User: How can a nanobody grip a surface that mixes exposed backbone and small hydrophobic side chains with charged groups that are costly to pull out of water? My target is ribosomal RNA small subunit methyltransferase G from Betaproteobacteria.

Target sequence: MGLQLSPQALEQLGLLLQLLAKWNRVHNLTSLAESRWVSHHLLDSLSIVSILPDGRLIDVGSGGGFPGLPVAIAEPNREIVLLDSSHKKTAFLRQAVAELGLANVAVETARSESYRPEAAFDVVVSRAFSDLKSFLTLAGHLCREGGTLLAMKGAMPRGELDELPPGAVRQTVQLEVPMIDAQRHAVFLNPPAARIG

Starting nanobody: QVQLVESGGALVQPGGSLRLSCAASGFKDRAYFMWWYRQAPGKEREWVAGINLDNGLVKYEDSVKGRFTISRDDARNTVYLQMNSLKPEDTAVYYCAKGGMHLYSSSYAWWGQGTQVTVSS

Here is the predicted structure of the unmutated complex.
């Protein structure tokens, strides 16, 4: 099923890149060259929209807002929280949310392991963790029982998958990302079962 | 614990106005969302309007844009829905909700009991 974007969503995505260019000149929000922002930030982020489970979503380590901002633009009726521990990055995120008019997006400045929301999330997504074990350890508590953690990876992370406890991995999906000639994957994880403390 | 109580529903003539209130108790000043929904007889509950309490941004369903205005009073933990230029098709039970977008099945939604709005001559 192809992704349908409204004319408003397309305009918002364009404005997002303009805001990123402006802020990145001062704050180094992304190390990617601007020629790669459409493919590696926007299209990469949008590639998961059609496979996202329903419900409230948190983007952990959101950075310049990827994947969280493109997802929020594509799904304006989904409640989304952008989480990043960096005040510079969350300042950018708050400005972007305001200028894009994203009523469905809130921004939180905190470390993932320390953030204790009033209610857990249905979907915990991240592109920011170096490995799957760290993602589960540091962000697993943000996911409600029966919810989904979704990690965005490049190549199939076979070694990382092997290090996870039995039952942690639900499935792995190969993503088709236009204008990226490398493999991209989404890894669906179950939240940690019983948590003591 | 969050409690949501709607009030202000009434019978009005077409073209009239009402202000609905949603009083919340037990919520903290955090990133969260407050939504207004309505359900007409024999129809599914539909989203009407919402406010992002983190940044004050508001959002309206197309059929109510320009006629309905959502606002808040943080000191009273209350969200308001000002409804102007009311039409017979606005007749419904109006609910406020915290979390749990009605378009998606979230296990953490809280709902008020609803307040009846009837637009009839």
């Amino acid at each position: 099923m192809g992704l349908q974007l409204s004319p408003q969503a397309l305009e918002q995505l364009g404005l997002l890149l303009q805001l990123l260019a402006k802020w990145n000149r001062v704050h180094n929000l992304t190390s990617l060259a601007e020629s790669r922002w459409v493919s590696h930030h926007l299209l990469d982020s949008l590639s998961i929209v059609s496979i996202l489970p329903d419900g409230r979503l948190i983007d952990v380590g959101s950075g310049g807002g990827f994947p969280g901002l493109p997802v929020a633009i594509a799904e304006p009726n989904r409640e989304i929280v952008l989480l990043d521990s960096s005040h510079k990055k969350t300042a950018f995120l708050r400005q972007a949310v305001a200028e894009l008019g994203l009523a469905n997006v809130a921004v939180e400045t905190a470390r993932s392991e320390s953030y204790r929301p009033e209610a857990a999330f249905d979907v915990v997504v991240s592109r920011a963790f170096s490995d799957l074990k760290s993602f589960l350890t540091l962000a697993g508590h943000l996911c409600r029982e029966g919810g989904t953690l979704l990690a965005m990876k490049g190549a199939m992370p076979r070694g990382e998958l092997d290090e996870l406890p039995p039952g942690a991995v639900r499935q792995t999906v190969q993503l088709e990302v236009p204008m990226i000639d490398a493999q991209r994957h989404a890894v669906f994880l179950n939240p940690p079962a019983a948590r003591i403390g | 614990q969050v409690q949501l109580v709607e009030s202000g529903g009434a019978l009005v003539q077409p073209g009239g106005s009402l202000r609905l209130s949603c009083a919340a108790s037990g919520f903290k000043d955090r990133a969260y969302f407050m939504w207004w929904y309505r359900q007409a007889p024999g129809k599914e509950r539909e989203w009407v309007a919402g406010i992002n309490l983190d940044n004050g941004l508001v959002k309206y369903e197309d059929s109510v844009k320009g006629r309905f205005t959502i606002s808040r009073d943080d000191a009273r933990n209350t969200v308001y829905l000002q409804m102007n230029s009311l039409k017979p098709e606005d007749t419904a039970v109006y609910y406020c909700a915290k979390g749990g977008m009605h378009l998606y099945s979230s296990s953490y939604a809280w709902w008020g009991q609803g307040t009846q709005v009837t637009v009839s001559s």

Model: It has to replace that water with suitable polar partners while fitting the surface closely. In the starting model, CDR2 hydrogen-bonds to target backbone, CDR1 lies over a strand region, and CDR3 reaches the neighboring loops. All structures and substitution effects here come from computational predictions, not measurements. Numbering is sequential along each chain, with no antibody scheme.

User: Start with F to N at position 33.

Model: In CDR1, F33 rests against target E79, N104 and V105. The substitution ranks lower, and the starting sequence remains the working design. No reliable binding arrangement emerges, perhaps because a small amide cannot cover what the ring covers.

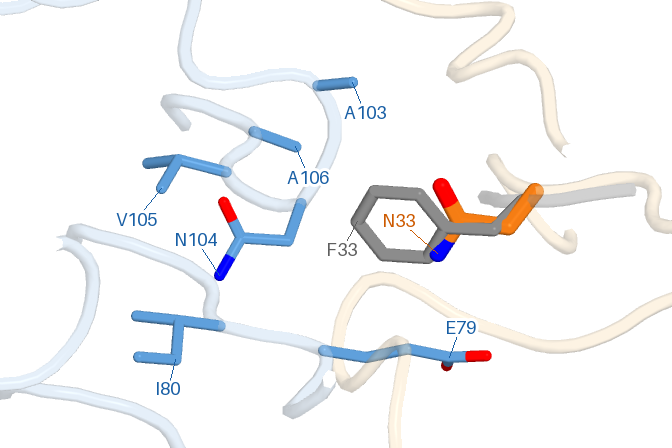
F to N at position 33, overlaid on the earlier pose near target E79, N104 and V105, with the old side chain gray, the new one orange and target residues blue. Each close-up shows one of several predicted models, with close polar atoms joined by dashes; only those that persist from model to model count as bonds in the text.

User: What about Y to E at position 104?

Model: This CDR3 tyrosine touches target N77. Predicted binding is about the same, so tyrosine stays. Glutamate finds no lasting partner, suggesting that the ring's contact contributes little at this stage.

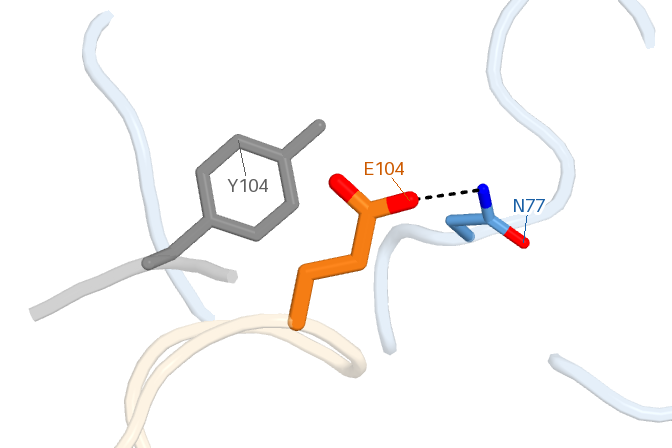
Y to E at position 104 beside target N77, with the old binder overlaid on the new pose.

User: And G to Y at position 100?

Model: G100 in CDR3 only grazes target E79. Tyrosine is disfavored by the calculation. The variant cannot be placed with confidence; the ring may lack room, or the loop may need glycine's flexibility.

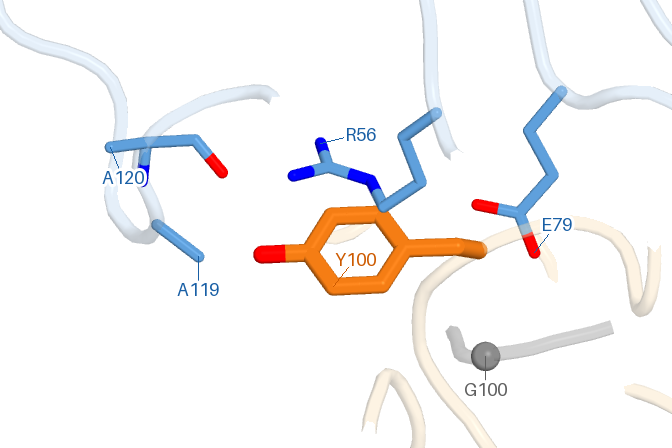
G to Y at position 100, overlaid on the earlier pose near target R56, E79, A119 and A120.

User: What does F to R at position 33 do?

Model: It again replaces the ring lying against target E79, N104 and V105. The variant is predicted to bind more weakly and has no dependable pose. Although arginine could in principle pair with E79, both substitutions here point toward a preference for a broad nonpolar face.

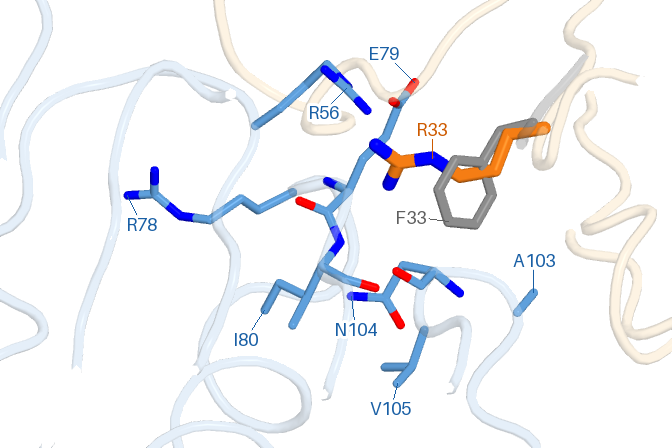
F to R at position 33, overlaid on the earlier pose near target E79, N104 and V105.

User: How does D to S at position 29 fare?

Model: D29 in CDR1 has no consistent target contact. Serine is favored by the calculation and enters the working design. It hydrogen-bonds with target E118 through both backbone and side-chain groups, and binder F27 now leans on E118 too. Removing a negative charge probably lets the loop approach this glutamate.

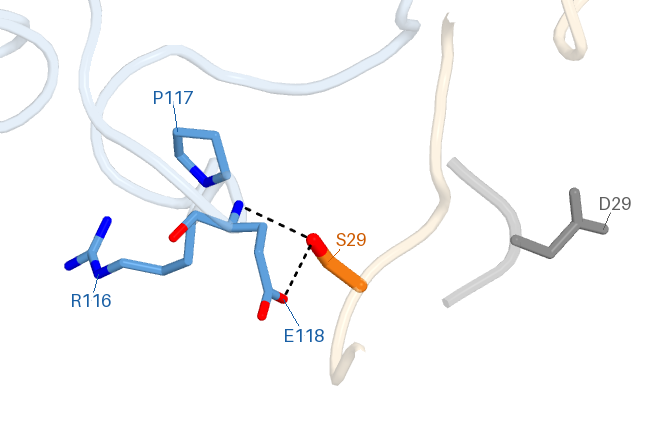
D to S at position 29 near target R116, P117 and E118, with the old binder overlaid on the new pose.

User: Next, S to D at position 107?

Model: S107 in CDR3 lightly brushes target D122 and R144. The change is computed to be unfavorable, so serine stays. Repulsion from D122 might outweigh attraction to R144, though there is no trustworthy pose to confirm it.

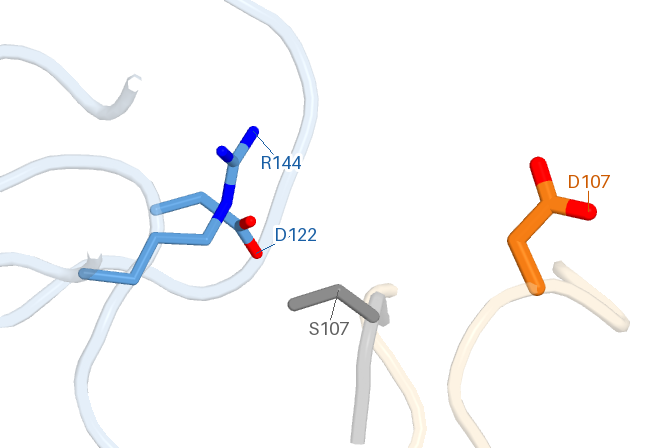
S to D at position 107, overlaid on the earlier pose near target D122 and R144.

User: What about A to T at position 31?

Model: A31 in CDR1 makes no stable contact with the target. Threonine ranks higher and is carried forward. It sits against target E118, which its larger, branched side chain presumably reaches more easily.

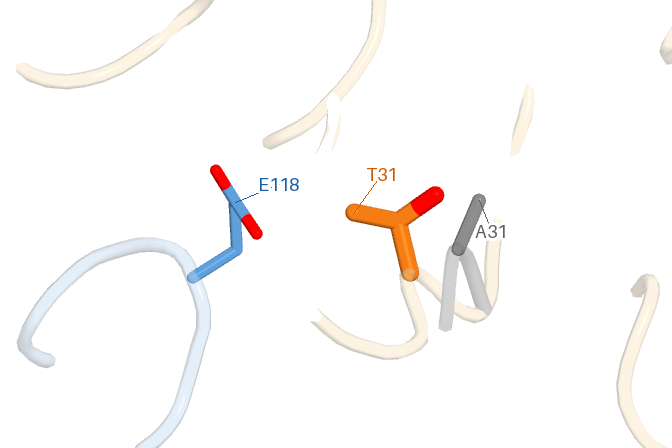
A to T at position 31, with target E118.

User: And G to K at position 26?

Model: G26 in CDR1 just skims target E118. Predicted binding is weaker, and glycine is retained. The lysine finds no steady partner. Binder K98 gains a salt bridge to E118, but binder K28 and S29 lose their backbone hydrogen bonds to it, and T31 loses its contact. Glycine may permit the loop shape those interactions need.

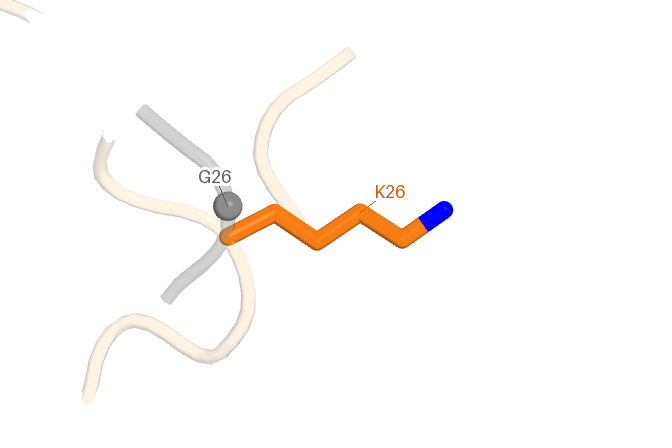
G to K at position 26, with no target residue near enough to draw.

User: What happens with T to S at position 31?

Model: Binder T31 lies against target E118. This step ranks far lower. Serine holds no lasting contact, and the binder shifts on the target. Since serine keeps the hydroxyl and alanine also ranks below threonine, the branch bearing the methyl group is the likely asset.

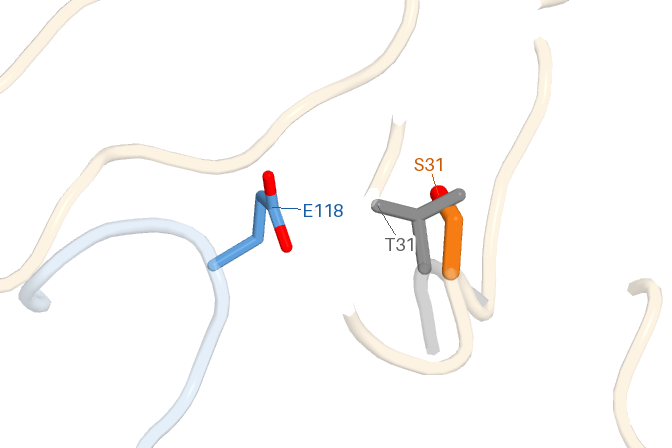
T to S at position 31, with target E118.

User: How about K to T at position 28?

Model: K28 in CDR1 hydrogen-bonds to target E118 through its backbone. The variant is predicted to bind more tightly and becomes the working design. Threonine keeps that bond and adds one from its side chain, probably because its short reach puts the hydroxyl right beside the glutamate.

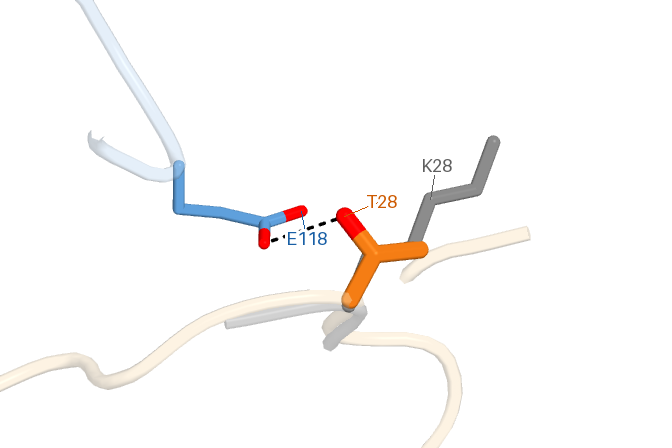
K to T at position 28, with target E118.

User: And D to Q at position 54?

Model: The binder's D54, in CDR2, touches target A106 and hydrogen-bonds to the backbone of target V107. The ranking is essentially unchanged, so aspartate stays. Glutamine preserves both interactions and also rests against V107. Binder L57 gains contact with target V97, while binder S106 loses its hydrogen bond to target D122, so gains and losses may cancel.

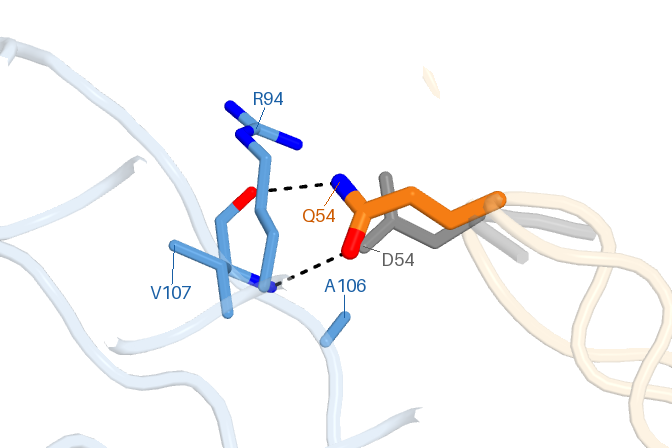
D to Q at position 54, with target R94, A106 and V107.

User: What does R to S at position 30 do?

Model: R30 in CDR1 forms a salt bridge with target E108, though it also lies near the positive target R94. Predicted binding is far weaker. Serine makes no consistent contact, and binder S106 loses its bond to target D122. The salt bridge seems worth more than relief from the nearby like charge.

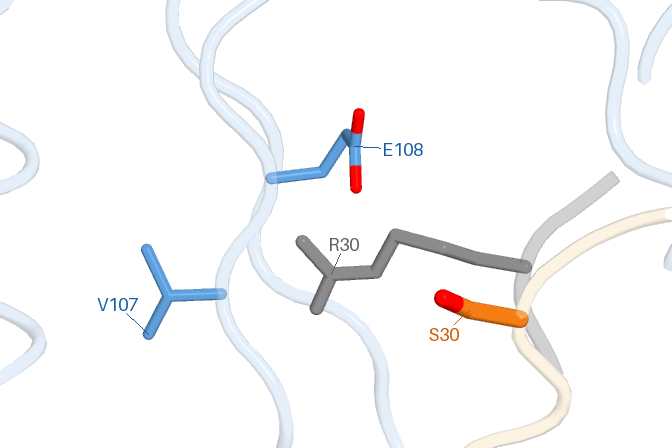
R to S at position 30, with target V107 and E108.

User: What about W to R at position 35?

Model: Binder W35 both covers target E79 and hydrogen-bonds to it. Arginine is strongly disfavored by the calculation, and no convincing pose results. An opposite charge apparently cannot replace a rigid ring that supplies surface and a hydrogen-bond donor together.

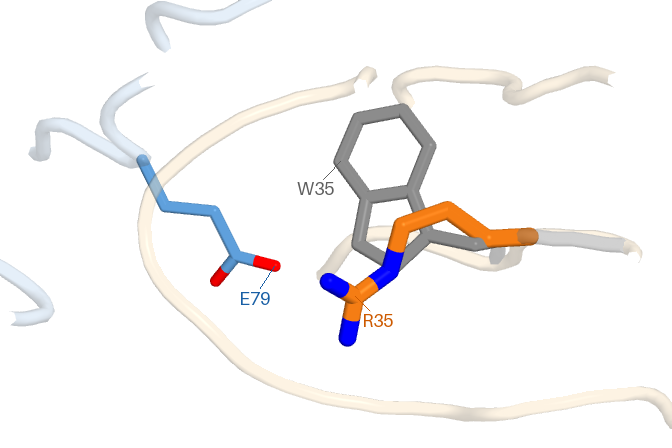
W to R at position 35, overlaid on the earlier pose near target E79.

User: And S to W at position 107?

Model: In the working design, S107 now touches and hydrogen-bonds to target R144. The substitution ranks much lower. Tryptophan still touches R144 but bonds to target D122 instead, while binder S106 loses its bond to D122 and binder G100 its backbone bond to target E79. The bulk likely displaces the surrounding loop.

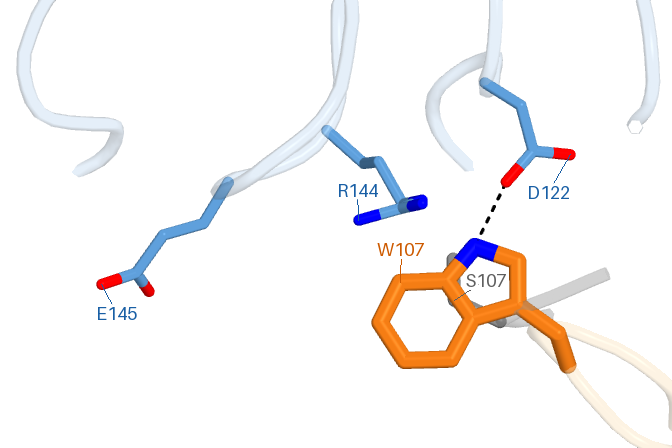
S to W at position 107, with target D122, R144 and E145.

User: How does Y to P at position 108 fare?

Model: Y108 in CDR3 lies across target A119, A120 and R144. Proline is computed to be highly unfavorable. It keeps none of these contacts, and the bond from binder S106 to target D122 disappears. Both losing the aromatic ring and constraining the backbone could contribute.

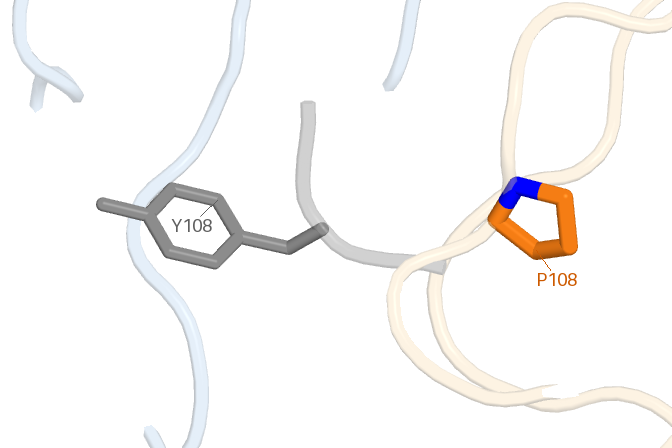
Y to P at position 108, with the old binder overlaid on the new pose and no target residue near enough to draw.

User: What about R to Y at position 30?

Model: This again replaces the arginine paired with target E108. The variant is predicted to bind far more weakly, so arginine stays. Tyrosine gains no stable contact, binder W35 lets go of target E79, and binder S106 loses its bond to target D122. Taken with the serine result, this suggests that the position needs arginine's charge and reach more than bulk.

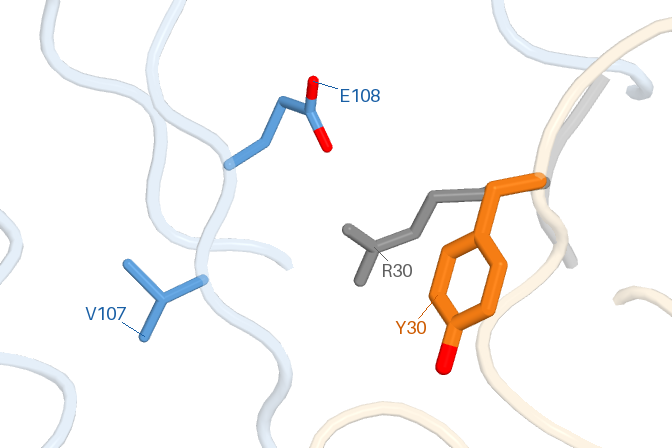
R to Y at position 30, with target V107 and E108.

User: Which design ranks highest overall?

Model: The one carrying K to T at position 28, D to S at position 29 and A to T at position 31. It ranks far above the start, and its interface is predicted with moderate confidence.

Final sequence: QVQLVESGGALVQPGGSLRLSCAASGFTSRTYFMWWYRQAPGKEREWVAGINLDNGLVKYEDSVKGRFTISRDDARNTVYLQMNSLKPEDTAVYYCAKGGMHLYSSSYAWWGQGTQVTVSS

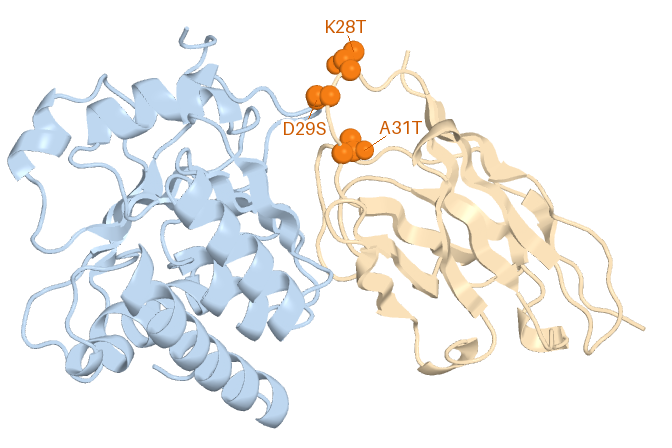
The whole final complex, with the target pale blue, the binder pale orange and side chains that differ from the start as orange spheres.

User: So what does this target want from a binder?

Model: The predictions favor a CDR1 that meets target E118 with short, neutral side chains: hydroxyls at binder positions 28 and 29, and a branched threonine at 31. They favor arginine at 30 to pair with target E108, and aromatic rings at 33 and 35 over target E79 and at 108 against target A119, A120 and R144. CDR2 adds hydrogen bonds to exposed target backbone through N52, D54 and K59. Binder position 54 tolerates glutamine and 104 tolerates glutamate, neither with a predicted gain.

The predictions disfavor large replacements for the binder's glycines at 26 and 100, negative charge or bulk at 107, and loss of the arginine at 30 or the rings at 33, 35 and 108. They also caution against adding a positive residue merely because a target glutamate is near, since that ranks lower at 26, 33 and 35.